# A Minibinder Against a Fatty Acyl-CoA Reductase

The starting design, a 69-residue minibinder, lay against a helix and a neighbouring strand of a fatty acyl-CoA reductase from Reduviidae, the assassin bugs. The target sequence may represent just one domain of the enzyme.

Target: MSVREWYKGKNVLLSGGTGFMGKVLVEKLLRSCTDIGTIFIICRSKRGVNPSQRIADFAKLPLFAPLLKQNPKALQKLIAIEGDITEEDLGLKPEVKQKLQQNVNIIFHVAASLKLEAGLKEAVDFNLKGTKRMLELALGIKNLEGVQHKTTVTSGGDSGHHLQQKIPYKLWLDSAPFYRYF

Starting binder: SRIEELKRFLEKRGFTVLASDDLFAIVRDKDGNYYLADVEDVPNFSEIKFKKFEGFKIAIDDGTLYIFR

Every structure and binding outcome described here was computed, and none was measured.

The binder's last strand paired with the target's, Leu65 making backbone hydrogen bonds with His149 and Ile67 with Val147. Along the target helix, the binder's Phe24 packed against Thr131, Lys132 and Leu135, while its Asp38 and Glu40 formed salt bridges with Lys132. Farther along, the binder's Phe53 and Phe56 covered the target's Leu139 and Leu144.

## 1. D22K and T64D

The binder's Asp22, in a loop, had no steady target contact, while Thr64, on the pairing strand, rested against the target's Gln148 and Lys150. Introducing D22K and T64D increased predicted affinity, and this variant became the best design so far.

Lys22 formed a salt bridge with the target's Asp125. Asp64 formed another with Lys150 and hydrogen-bonded to Thr151. Both supplied complementary charges, a plausible source of the gain, though their shares could not be separated.

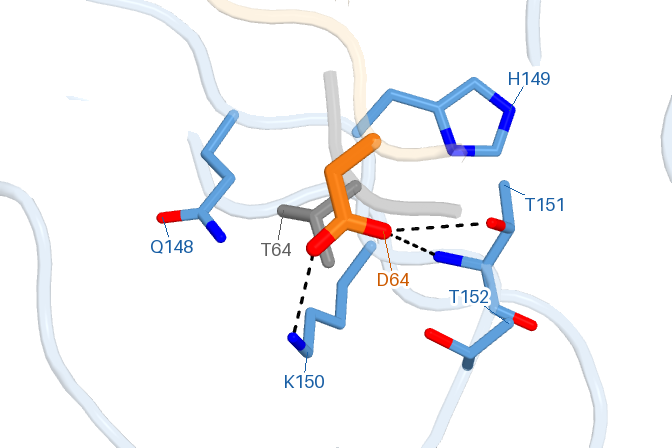
T64D beside target residues Gln148 to Thr152, with the old side chain gray, the new one orange and the target's residues blue. Dashes in these pictures mark polar contacts in a single prediction; the text follows the consensus of the predictions, so the two can differ.

## 2. E40Y, F53G and I67Q

In the binder's loops, Glu40 formed salt bridges with the target's Lys132 and Arg133, and Phe53 covered Leu139. The binder's Ile67 paired with and packed against Val147. The three mutations severely compromised predicted affinity and were discarded.

The binder adopted a different pose, with Tyr40 against the target's His162, Gly53 without a steady partner and Gln67 grazing Gln148. Losing charge pairing and two hydrophobic contacts at once probably undermined the original arrangement.

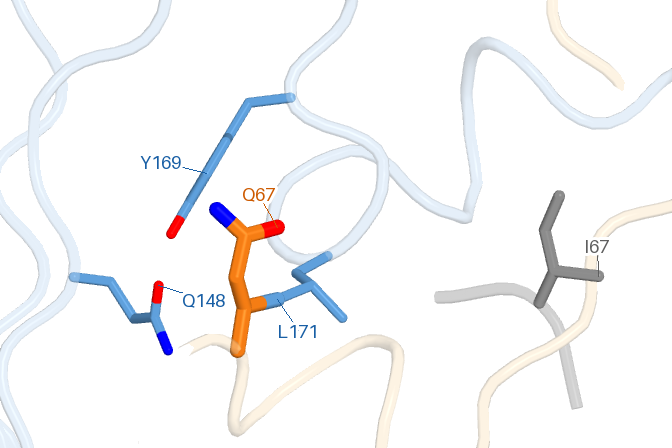
I67Q near the target's Gln148, Tyr169 and Leu171, with the old binder laid onto the new pose.

## 3. K51R

Lys51, on the binder's fourth strand, formed a salt bridge with the target's Glu136 and lay against Leu139. The K51R variant was predicted to bind about as well as the best design so far, and was not kept.

Arg51 retained the Leu139 contact without the salt bridge, and the binder's Leu36 moved from Leu135 to Leu139. The bridge apparently contributed little.

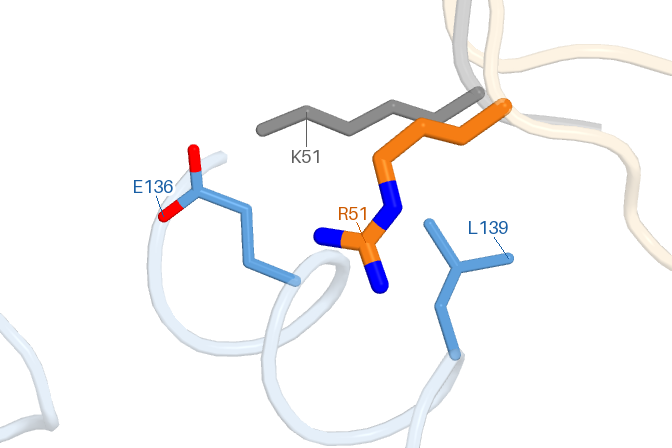
K51R beside the target's Glu136 and Leu139.

## 4. I67L

The binder's Ile67 packed against the target's Val147 and made backbone hydrogen bonds to both Val147 and Tyr169. Introducing I67L decreased predicted affinity, so isoleucine stayed.

Leu67 made the same contacts, which therefore did not explain the loss. One possibility is that isoleucine, branched at its beta carbon, better supported the extended strand.

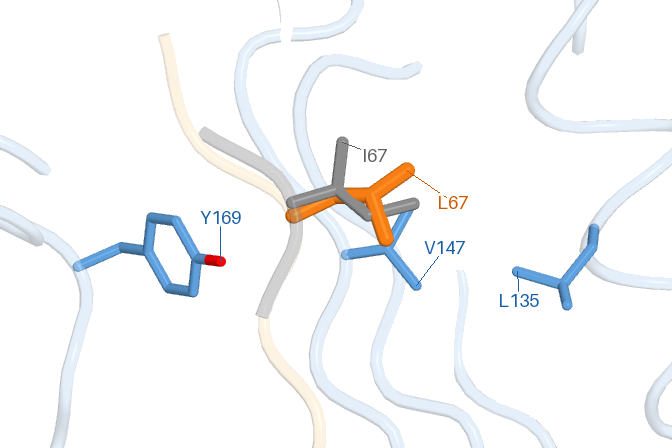
I67L among the target's Leu135, Val147 and Tyr169.

## 5. D21E, F24L and L65E

The binder's Asp21 touched the target's Leu128, Phe24 sat against Thr131, Lys132 and Leu135, and Leu65 paired with His149. Together, the mutations sharply weakened predicted binding and were dropped.

No reliable pose emerged. Shrinking the aromatic side chain or putting a charge on the pairing strand could each have been costly, but no single mutation could be blamed.

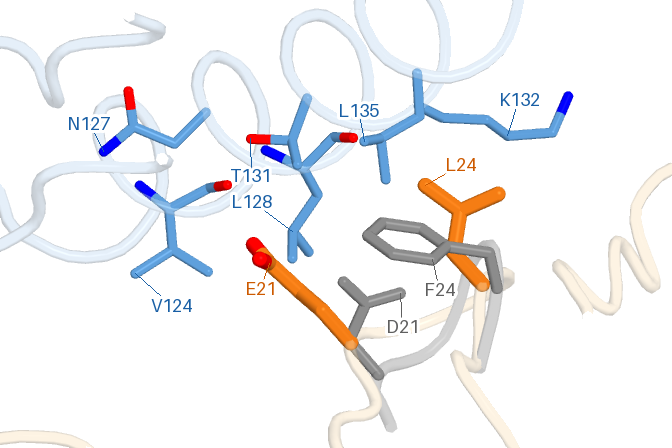
F24L and D21E near the target's Leu128, Thr131, Lys132 and Leu135, with the variant laid onto the earlier design's pose.

## 6. L23Y

Leu23, in a binder loop, packed against Leu128 and Lys129 of the target helix. The L23Y variant was predicted to bind better and became the best design so far.

Tyr23 kept both partners. Elsewhere, the binder's Leu36 gained contact with Leu139, and its Lys51 lost the bridge to Glu136. The contacts did not clearly explain the gain, although a broad ring may cover leucine and the hydrocarbon stem of lysine more fully.

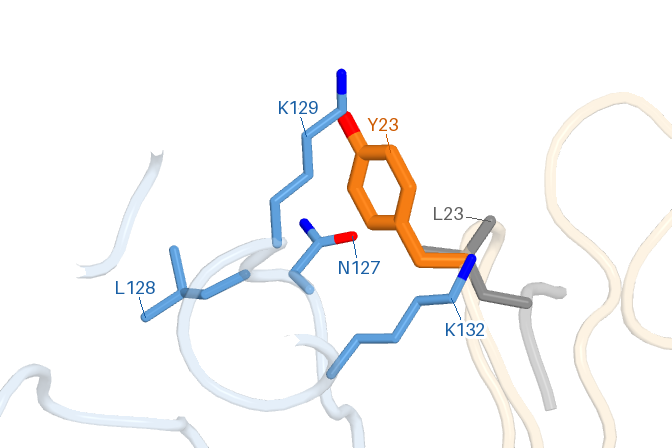
L23Y beside the target's Asn127, Leu128, Lys129 and Lys132.

## 7. F24Y and R69E

The binder's Phe24 lay against the target's Thr131, Lys132 and Leu135, and its terminal Arg69 hydrogen-bonded to the backbone of Leu144. Introducing F24Y and R69E greatly decreased predicted affinity, and neither was retained.

The variant could not be placed with confidence. The added hydroxyl may have fitted poorly against the helix, or glutamate may have failed to replace arginine as a hydrogen-bond donor.

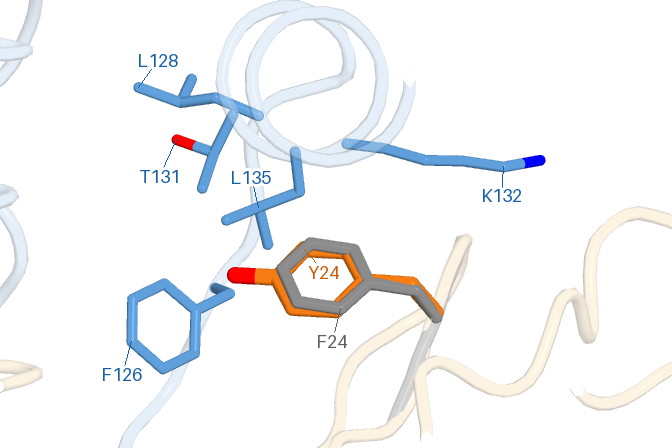
F24Y near the target's Leu128, Thr131, Lys132 and Leu135, with the variant laid onto the earlier design's pose.

## 8. D61E

Asp61, on the binder's fifth strand, only brushed the target's Gly160 and Lys170. The D61E mutation left predicted affinity essentially intact and was not carried forward.

In a shifted pose, the longer Glu61 packed against Gly160 and formed a salt bridge with Lys170. The bridge may have been too exposed to water to repay the cost of ordering two flexible side chains.

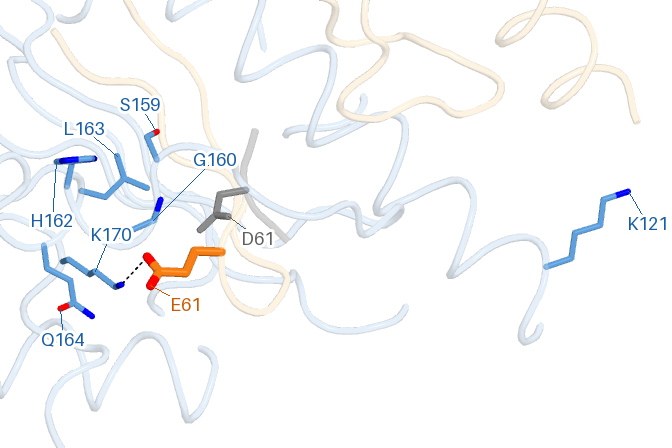
D61E near the target's Ser159, Gly160, Leu163 and Lys170.

## 9. A19K, K51R and Y66N

Ala19, on the binder's first strand, had no steady partner, and its Lys51 touched the target's Leu139. The binder's Tyr66 hydrogen-bonded to Gln148 and packed against it, Ile167 and Lys170. The triple variant was predicted to bind better and became the best design so far.

The pose shifted: Lys19 grazed Leu128, Arg51 stayed on Leu139, and Asn66 kept only the Gln148 hydrogen bond. The binder's Ile67 and Phe68 also lost contacts with Tyr169 and Ile167, respectively, suggesting that this outlying stretch was dispensable. K51R alone had been neutral in an earlier background, but the contacts did not reveal which mutation helped.

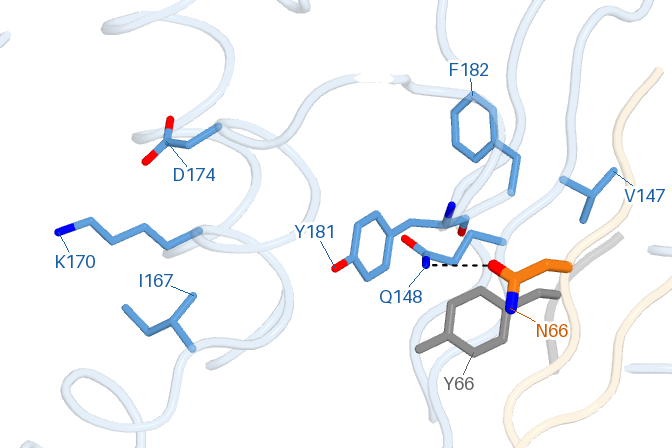
Y66N near the target's Val147, Gln148, Ile167 and Lys170.

## 10. D64E

The binder's Asp64 formed a salt bridge with the target's Lys150 and hydrogen-bonded to Thr151. Introducing D64E left predicted affinity about the same, and aspartate remained.

Glu64 preserved the packing and salt bridge with Lys150 but lost the bonds to Thr151. The negative charge thus seemed to matter more than those hydrogen bonds.

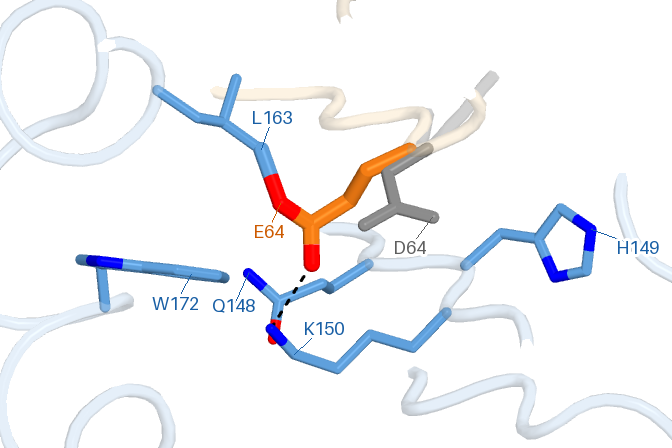
D64E near the target's Gln148, His149 and Lys150, with the old binder laid onto the new pose.

## 11. G63S and L65Q

Gly63, in the loop before the binder's pairing strand, lightly touched the target's Thr151. The binder's Leu65 packed against Leu135 and His149 and shared backbone hydrogen bonds with the latter. The two mutations badly compromised predicted affinity and were set aside.

Neither new residue held a steady contact. The pose shifted, and despite new contacts with Leu135 and Glu136, the binder's Tyr23, Asp38 and Glu40 each lost an interaction with the helix. Polar glutamine may have suited the hydrophobic site poorly, or serine may have strained the loop.

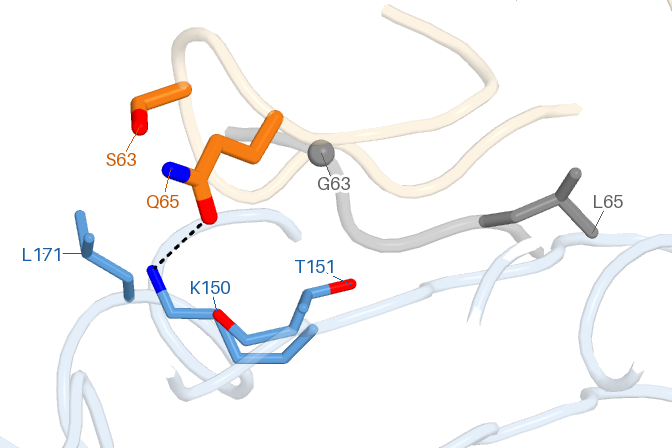
L65Q and G63S with the target's Lys150, Thr151 and Leu171, the old binder laid onto the new pose.

## 12. Y23E and R51A

By this stage, the binder's Tyr23 hydrogen-bonded to the target's Asp125 and packed against it, Leu128, Lys129 and Lys132. The binder's Arg51 rested on Leu139. The double variant was predicted to bind far worse and was not kept.

Ala51 still reached Leu139, but Glu23 only skimmed the two lysines, and the binder's Phe24 lost Leu135. Removal of the ring seemed the likelier cause, though it was not tested alone.

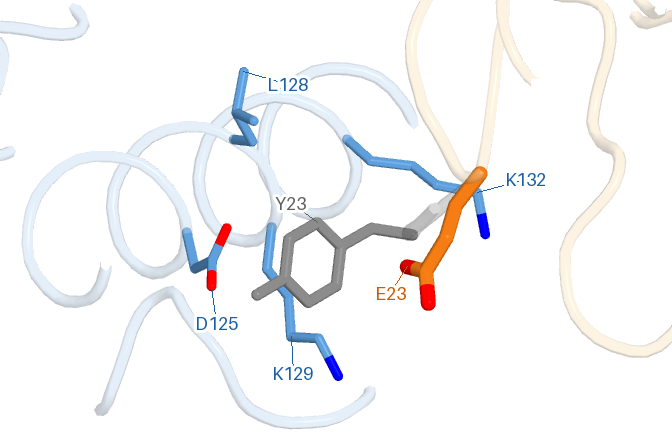
Y23E beside the target's Asp125, Leu128, Lys129 and Lys132.

## 13. Y23D, R51P and F56L

The binder's Tyr23 spanned the target helix from Asp125 to Lys132, its Arg51 touched Leu139, and its Phe56 covered Leu144. Introducing these mutations greatly decreased predicted affinity, and all three were discarded.

Asp23 touched only Lys132, Pro51 remained on Leu139, and Leu56 scarcely reached Leu144. The binder's Lys22 lost its salt bridge, and Phe24 lost Thr131 and Leu135. Smaller side chains probably loosened the packing, and proline may also have distorted its strand.

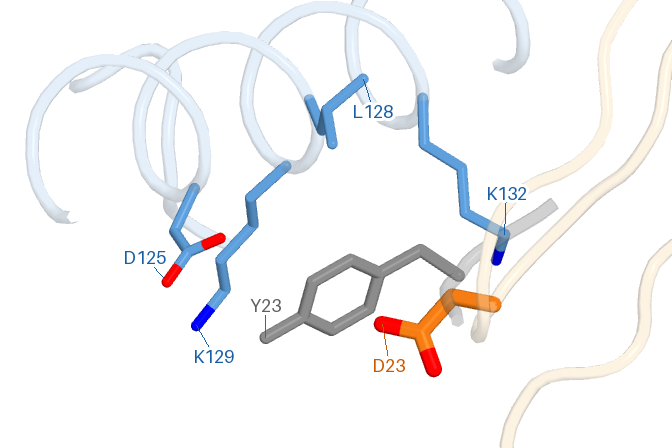
Y23D beside the target's Asp125, Leu128, Lys129 and Lys132.

## 14. F24N, L36M and I67V

On the target helix, the binder's Phe24 contacted Thr131, Lys132 and Leu135, and its Leu36 contacted Leu135 and Leu139. Its Ile67 paired with the target's Val147. The mutations severely compromised predicted affinity and were not adopted.

No dependable pose was found. Replacing phenylalanine with small, polar asparagine was the most drastic change, and every variant lacking Phe24 had fared badly, but always with other mutations present.

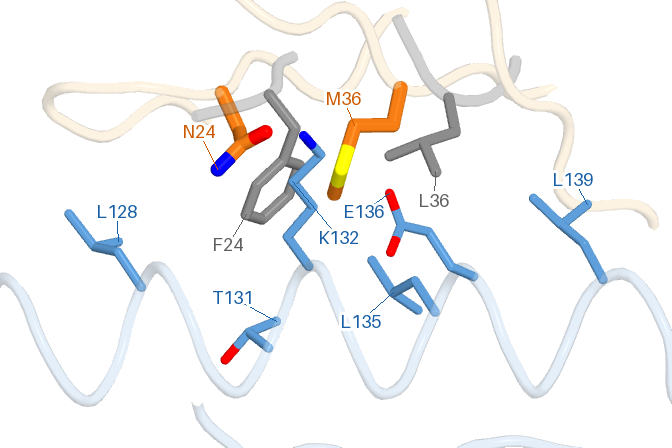
L36M and F24N near the target's Thr131, Lys132, Leu135 and Leu139, with the variant laid onto the earlier design's pose.

## 15. G63M

The binder's loop residue Gly63 made only glancing contact with the target's Thr151. The G63M variant was predicted to bind far worse, so glycine stayed.

This single mutation left no credible pose. Glycine allows backbone angles that other residues resist, and the loop may have needed them to position the pairing strand. That would also fit the poor result of the variant containing G63S.

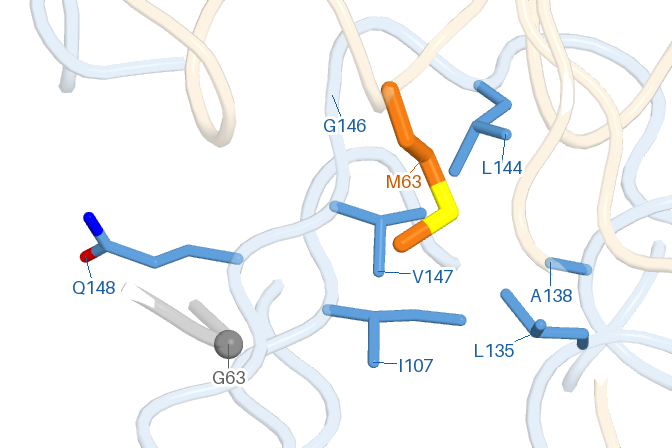
G63M with the target's Leu135, Leu144, Val147 and Gln148, the variant laid onto the earlier design's pose.

## What the target asks of a binder

The best design overall was variant 9, carrying A19K, D22K, L23Y, K51R, T64D and Y66N. It had a confidently modelled interface and was predicted to bind far better than the starting design.

Final binder: SRIEELKRFLEKRGFTVLKSDKYFAIVRDKDGNYYLADVEDVPNFSEIKFRKFEGFKIAIDDGDLNIFR

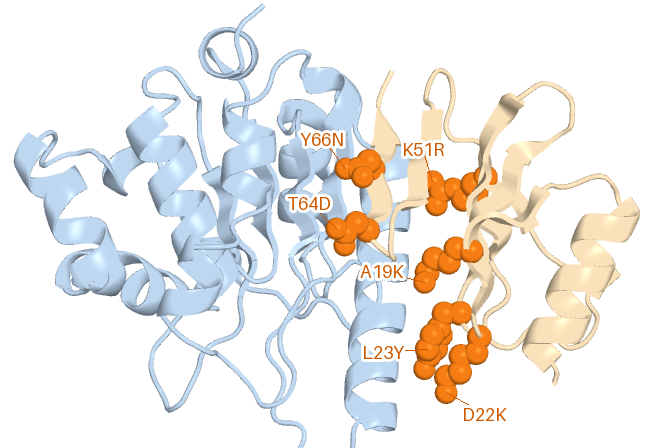
The final complex, with the target pale blue, the binder pale orange and the side chains that differ from the start shown as orange spheres.

The predictions favored a binder that paired with the target's strand at Val147 and His149 while covering the adjacent helix. On the binder's pairing strand, they favored Leu65, isoleucine over leucine at position 67, and an acid of either length at position 64 facing Lys150, with Gly63 in the preceding loop. Asparagine sufficed at position 66 to bond with Gln148.

Against the helix, the favored binder residues were aromatic Tyr23 and Phe24, with hydrophobic Leu36, Phe53 and Phe56 covering the target's Leu135, Leu139 and Leu144. Complementary charges bordered this patch: the binder's Lys22 faced Asp125, and its Asp38 and Glu40 faced the basic Lys132 and Arg133 pair. Many of these preferences rested on combined mutations and remained tentative.

The predictions argued against replacing Gly63, putting acids at position 23, or making the central hydrophobic side chains smaller or polar. Outlying salt bridges to the target's Glu136 or Lys170 brought no evident benefit.